Client: This site on an S9 family peptidase mixes greasy side chains with charged ones. How can a binder cover the former without stranding the latter away from water?

The target: MKALKTTLCVLFLFTTTLMAQNPFTVKSNVIIDFNISHDGKMMVYKQLSFDATSTVFIKDLETGRVTPIYKNSLKDYSEFDASSGVDFLSDNVIVFGKEKNMVSFNLTDKKYKNLFRLPDDVIFSVKASADGKRVYFSSDETMYSSPTERSSITKTNEKRGIIISIDIDPKGNAYYTICKKASNDKFHILCYDGLNKEEDITYKFDNIVTDPYLIESTPNKDCFIVAGKNGVFKVDLTNSKSVKLITNDGENRLNKMRLSPDGKTLYYQTIKDKNKIITLSL

The starting minibinder: MSEEKEKELQVLLEKLRKKLSLLIDHEEHIEEILEEANQIKNQPGRVEKAKRFFIFVRIFVRQFAAPSKKGEIPKIIEEINEIQKEMEELFAS

Backbone model:
């Protein structure tokens, strides 16, 4: 009995230690957004220091090398430059808010290009379509998008609640989550087809995921990574209708999650630990 | 900035620090944030540092607004936003 308990404790400790080894951590800052390159080799992230200095970095996911790309200079009260998210237009081009514009930055020639002027609003989420031809971005209650090659900003929502996330699938459907002002802590997942219609698809996760609030599409049609109050799940809505628990972080709600383009790695940040990104093999 | 406005700014910073402390069980970084706020008053350039800290807080608390609709957090966020409005009025005058 003692020898068996000792053996089990040692095995459990080794397994637990290995699984806990690799959160990416920034010192004395918060990570306000991050995304993965289309080839899965790079992460772009933006960190915010306590003095409101924001810095955009590129992280090589194979080597772990981190390179600063852009550091804002807040000369007045404006938070515009600090708050906006960051994404990849292509493996070699990133997009983010700089001053009063949405800009692209080419990682090879290190040149900026002004894509369009941002609306007079506080922008948070920024996500590019897979072909890099459209950028979606949001304030609290407004979803925007524009082509990257021409300024043509459109609004896509009816101000139905606070927008907390955006994901865009390979076909160009935008999945985004709102927290309704009048709901009892209930979130709604919307799917916008990029043309004319939003659909509330929250019901598709009934009895599968409790209070779903984040969604990421996978390479497989109708298969999603979905975060809810009871954990993070891989949900297949096809004929098999299978559900697989990915992580049971029951005391931590996720702030952001991103799926690698090959569907094999989940990167996520919890609300309680905004200076960390956790990497999870699927 | 006049001495009177600077004193008003330090009062607002202390109000903000007190409201942020109510989040101590909900964010691992609150103690670091509170320490940063406390050090501003003793540093050269404290007016500019306070302005930048208020910008940080506005962005930071938005992380709580969407994921936490129940309990005390929405009220704490609303009170922080009221302090932010007072700060904006101070700099506009």

Consultant: Each side chain has to suit its surroundings in shape and polarity. Every structure and outcome here is computed, and none is measured.

Client: The binder's Ile59 rests against the target's Leu48, Ala82 and Ser83. Does Ile59 to Arg enhance predicted affinity over the starting design?

Consultant: No, it is greatly diminished. No reliable bound arrangement emerges, probably because a long, charged side chain suits this largely nonpolar spot poorly.

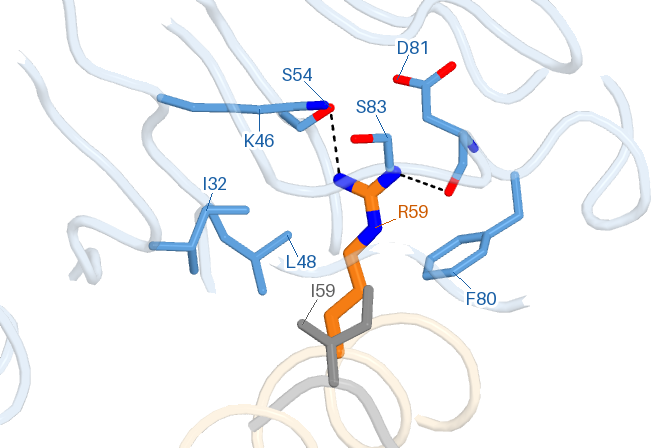
Ile59 to Arg near the target's Leu48 and Ser83, with the old side chain gray, the new one orange and target residues blue. Only one of the repeated predictions is pictured each time, with dashes for its possible hydrogen bonds; a bond that most other predictions lack is treated as absent in the text.

Client: Is Glu27 to Asp with Lys85 to Glu worth pursuing? Glu27 forms a salt bridge with the target's Lys274, while Lys85 has no lasting contact.

Consultant: Not for binding, which is predicted to be about unchanged. The shorter Asp27 keeps the bridge, and Glu85 also stays off the target.

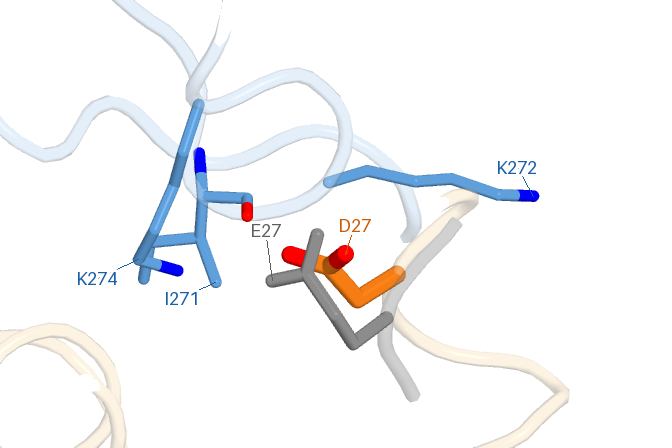
Glu27 to Asp beside the target's Ile271, Lys272 and Lys274.

Client: Is the interaction likely to be reinforced by Asp25 to Lys with Arg52 to Tyr? Asp25 grazes the target's Lys272, and Arg52 hydrogen-bonds to the target's Thr53 and the backbone of Asp51 and Leu74.

Consultant: No, likely undermined. Lys25 has no steady partner. Tyr52 lies against the target's Asp51, Leu74 and Tyr77 but keeps only the Leu74 hydrogen bond. Losing the other two may matter, though either change could be responsible.

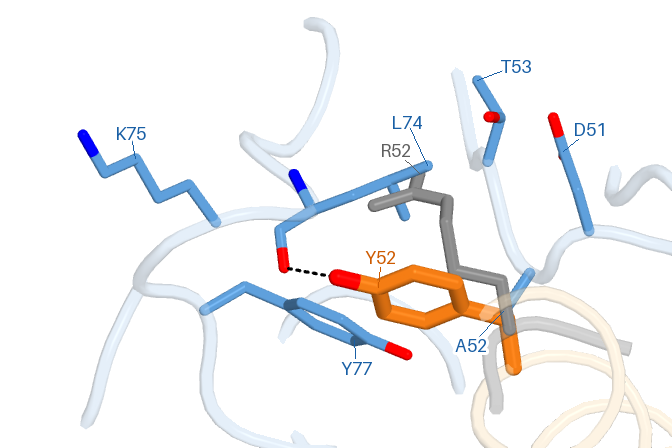
Arg52 to Tyr among the target's Asp51, Thr53, Leu74 and Tyr77.

Client: Does Ile55 to Lys with Gln63 to Asn weaken binding? Ile55 touches the target's Ala52, Leu74 and Tyr77, while Gln63 hydrogen-bonds to its Asn255 and leans on Lys274.

Consultant: Yes, it is predicted to. The binder docks differently, with Lys55 near the target's Ala82 and Val122 and pairing with Asp120. Asn63 meets the target's Ile32 and hydrogen-bonds to Lys274. The new salt bridge apparently cannot repay the lost fit.

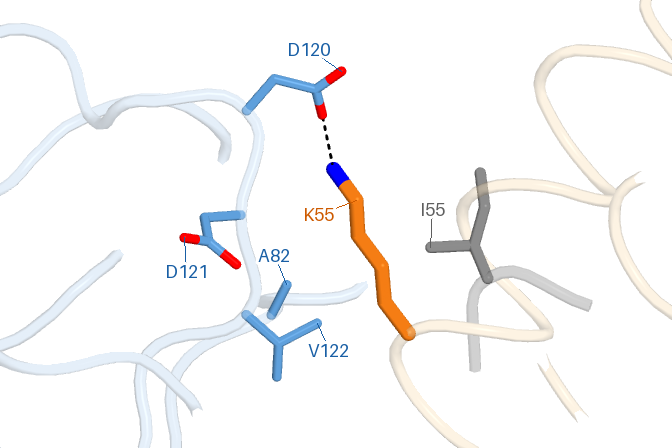
Ile55 to Lys near the target's Ala82, Asp120 and Val122, with the old binder laid onto the new pose.

Client: Hypothetically, would Arg52 to Asn with Phe56 to Asp make binding worse or better? Arg52 supplies those three hydrogen bonds, and Phe56 covers the target's Leu48, Ser49, Phe50 and Ala52.

Consultant: Far worse, by prediction, with no dependable docking. Asn may lack the reach and Asp would put charge against a greasy patch, but their effects cannot be separated.

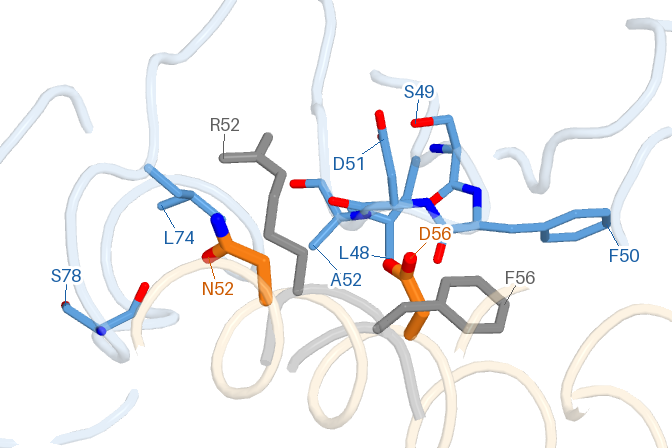
Phe56 to Asp and Arg52 to Asn near the target's Leu48, Phe50 and Asp51, with the mutant laid onto the earlier pose.

Client: The binder's Phe53 only brushes the target's Phe50. How does Phe53 to Val change affinity?

Consultant: It probably lowers it. Val53 has no steady target contact, and the binder's Glu28 and His29 lose hydrogen bonds to the target. So marginal a contact hardly explains this; the ring may help support the binder's own helices.

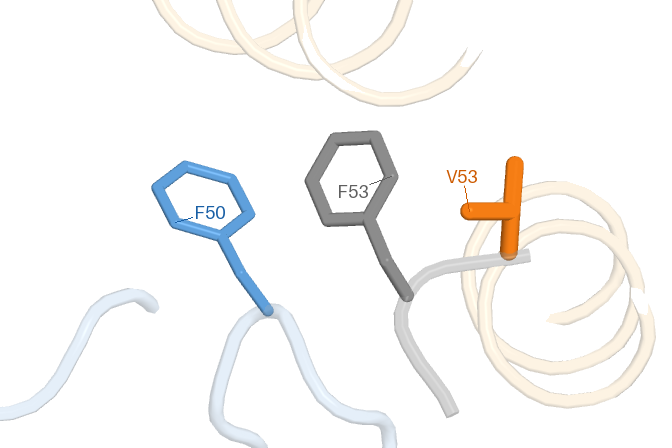
Phe53 to Val beside the target's Phe50.

Client: Does Phe56 to His with Pro67 to Asp enhance affinity over the running best, still the starting design? Phe56 covers the patch around the target's Leu48, while Pro67 touches its Ile271 and makes a backbone hydrogen bond with Arg253.

Consultant: No, predicted affinity is sharply diminished, and no convincing complex forms. His is more polar than Phe, and removing proline may loosen the start of a helix. Either could be costly.

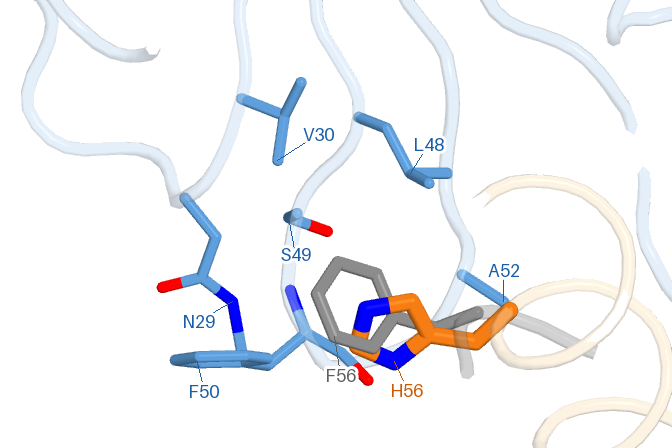
Phe56 to His near the target's Leu48, Phe50 and Ala52.

Client: Is Glu27 to Asp with Gln63 to Met worth pursuing? Both old residues touch the target's Lys274, and Gln63 also hydrogen-bonds to its Asn255.

Consultant: Yes, it is predicted to bind better, and this mutant becomes the running best. Asp27 keeps the salt bridge. Met63 gives up the hydrogen bond but nestles against the target's Val30, Ile32 and Lys274, plausibly burying more nonpolar surface.

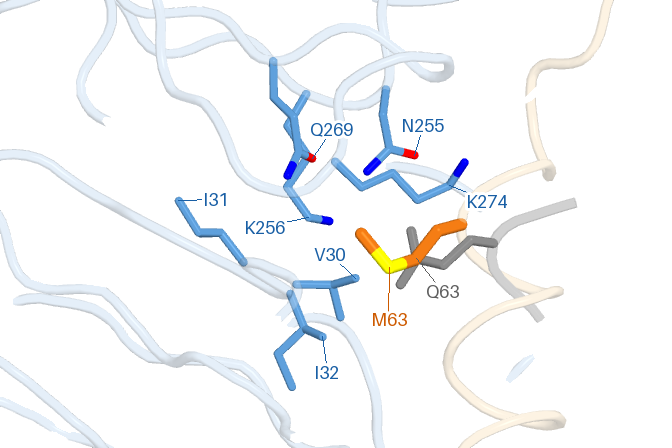
Gln63 to Met among the target's Val30, Ile32, Asn255 and Lys274.

Client: With Asp27 paired to the target's Lys274, is the interaction likely to be reinforced by reverting Asp27 to Glu?

Consultant: No, likely left as is. Either acid makes the bridge, which points to Met63 as the source of the preceding gain. The running best keeps Asp27.

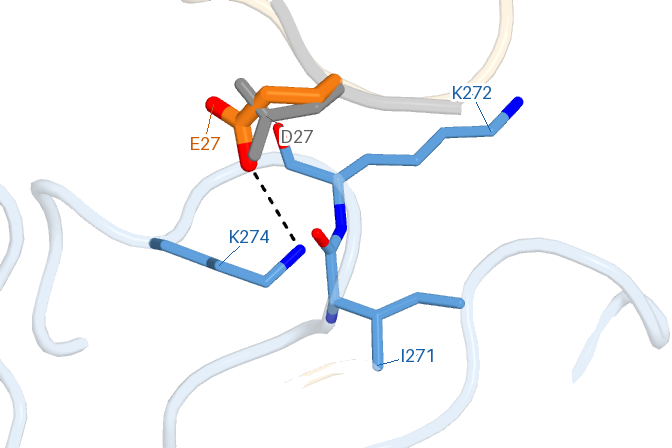
Asp27 to Glu beside the target's Lys272 and Lys274.

Client: Does Glu28 to Tyr with Phe60 to Met weaken binding? Glu28 shares a backbone hydrogen bond with the target's Lys272 and sits near the like-charged Asp273. Phe60 touches the target's Val30 and Lys274.

Consultant: No, modelled binding looks unaffected, so neither is kept. The binder shifts, Tyr28 just skims Lys272 and Asp273, and Met60 retains both partners. Gains and losses may cancel.

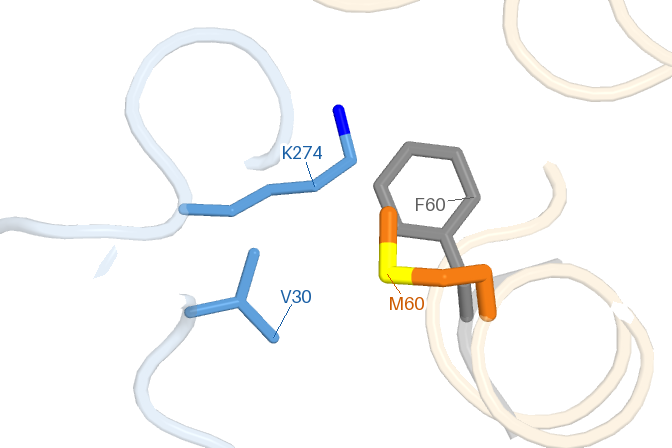
Phe60 to Met beside the target's Val30 and Lys274.

Client: Hypothetically, would Ala65 to Gln with Lys70 to Glu make binding worse or better? Ala65 lightly touches the target's Ile164 and Phe187, and Lys70 has no steady partner.

Consultant: Neither is expected, so the running best stands. Gln65 meets the target's Ile162, and Glu70 pairs with its Lys229. An exposed salt bridge often adds little, since water already satisfies both charges.

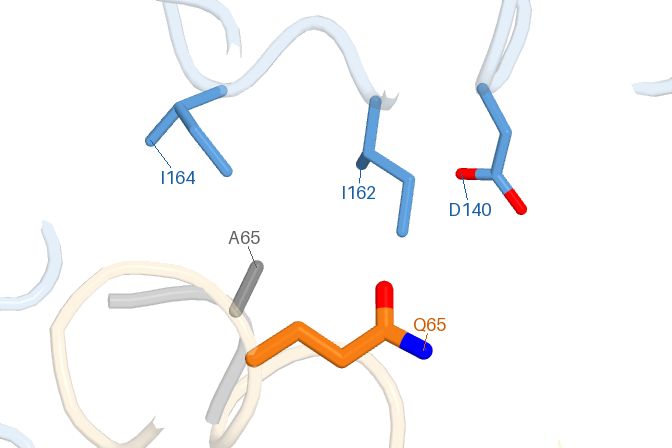
Ala65 to Gln near the target's Asp140, Ile162 and Ile164.

Client: Met63 lies against the target's Val30, Ile32 and Lys274. How does Met63 to Tyr change affinity?

Consultant: It probably lowers it. Tyr63 keeps Ile32 and reaches the target's Lys256 but loses Val30 and Lys274. A rigid ring seems to fit less well than a flexible chain.

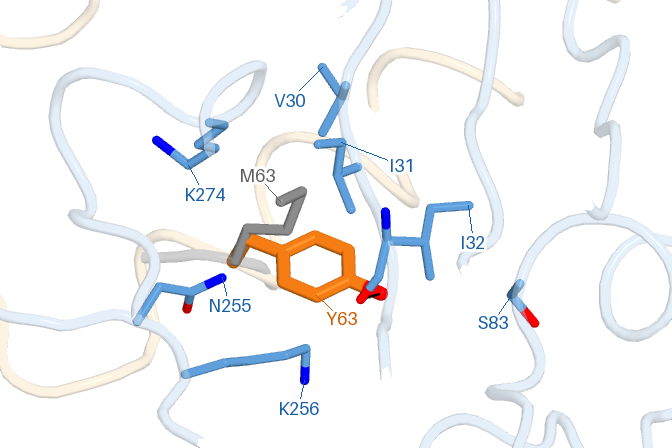
Met63 to Tyr among the target's Val30, Ile32, Lys256 and Lys274.

Client: Does Ile59 to Tyr with Met63 to Trp enhance affinity over the running best? Ile59 touches the target's Leu48, Ala82 and Ser83, and Met63 its Val30, Ile32 and Lys274.

Consultant: No, computed affinity is greatly diminished. Tyr59 meets the target's Leu48, Ser84 and Phe124, and Trp63 adds its Ile31, but the binder's Arg58 loses its salt bridge to the target's Glu79. The two rings may be too bulky together for proper seating.

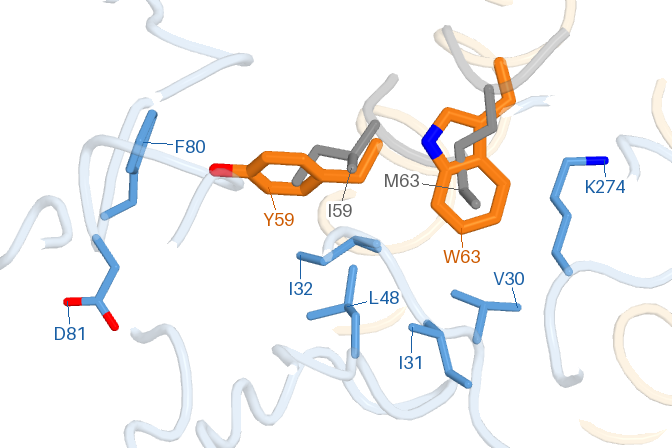
Met63 to Trp and Ile59 to Tyr near the target's Val30, Ile32 and Leu48.

Client: Is Met63 to Asn, at that same spot by the target's Val30 and Ile32, worth pursuing?

Consultant: No, it is predicted to bind worse. Asn63 scarcely reaches the target's Ile32 and Phe124, and is presumably too short and polar to cover the patch.

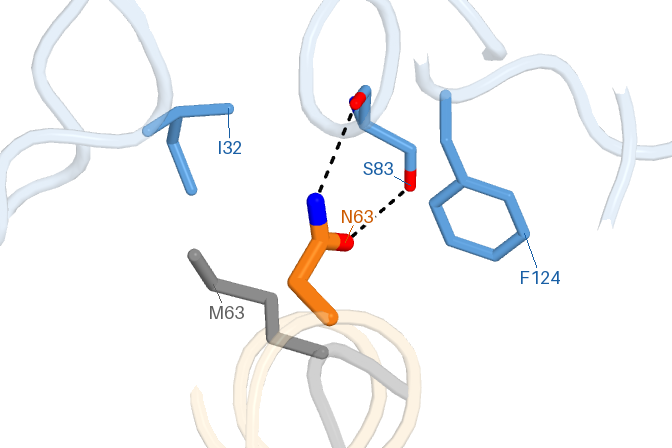
Met63 to Asn near the target's Ile32, Ser83 and Phe124, with the old binder laid onto the new pose.

Client: Phe56 spans the target's Leu48, Ser49, Phe50 and Ala52. Is the interaction likely to be reinforced by Phe56 to Leu?

Consultant: Yes, likely reinforced, and this becomes the running best. Leu56 keeps Leu48 and Phe50 as the binder shifts. The binder's Glu28 and His29 lose hydrogen bonds, but its Ser68, Lys70 and Pro74 reach the target's Lys186, Ile164 and Ile162, respectively. A smaller side chain that remains greasy may permit better seating.

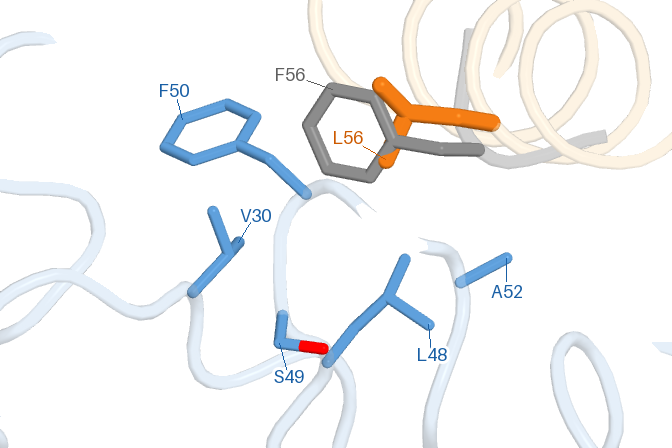
Phe56 to Leu near the target's Leu48, Phe50 and Ala52.

Client: Does Glu28 to Leu with Ala65 to Leu weaken binding? Glu28 now just grazes the target's Lys272, while Ala65 makes a backbone hydrogen bond with its Arg253.

Consultant: Yes, severely in the prediction. Neither leucine holds a target contact, and the binder shifts, losing its contacts with the target's Tyr213, Lys186 and Ile164. Leu65 may unsettle its loop, though Leu28 could share the blame.

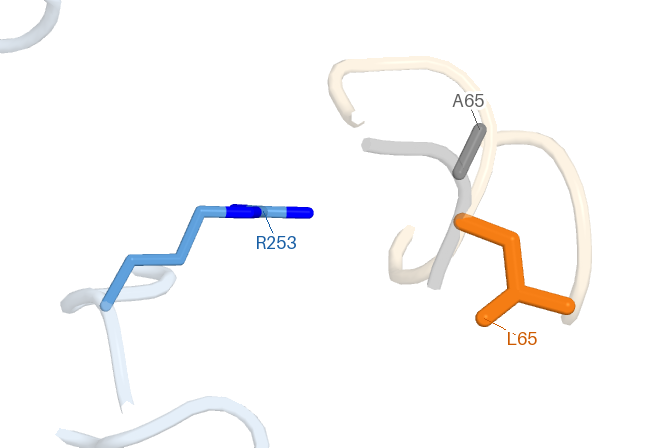
Ala65 to Leu beside the target's Arg253.

Client: Which design comes out best overall?

Consultant: The one carrying Glu27 to Asp, Phe56 to Leu and Gln63 to Met, which is predicted to bind far better than the start.

Its sequence: MSEEKEKELQVLLEKLRKKLSLLIDHDEHIEEILEEANQIKNQPGRVEKAKRFFILVRIFVRMFAAPSKKGEIPKIIEEINEIQKEMEELFAS

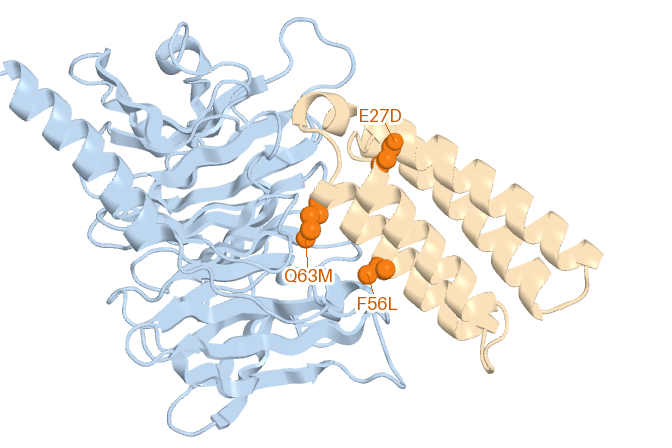
The final complex, with the target pale blue, the binder pale orange and side chains differing from the start as orange spheres.

Client: So what does this target want from a binder?

Consultant: The predictions favor moderately sized nonpolar side chains along one helix: Leu56 against the target's Leu48 and Phe50, Ile59 against its Leu48, Ala82 and Ser83, and Met63 against its Val30 and Ile32. The binder's Ile55 and Phe60 extend that surface, and Phe53 is worth retaining.

Around this core, the favored design keeps Arg52 hydrogen-bonded to the target's Leu74 backbone, with Arg58 and Arg62 paired to the target's Glu79 and Asp140. The binder's Ala65 and Pro67 sit against the target's Arg253, and either acid serves at binder position 27. The predictions argue against charges, short polar groups or bulkier rings in the core, and against counting on extra salt bridges at the rim.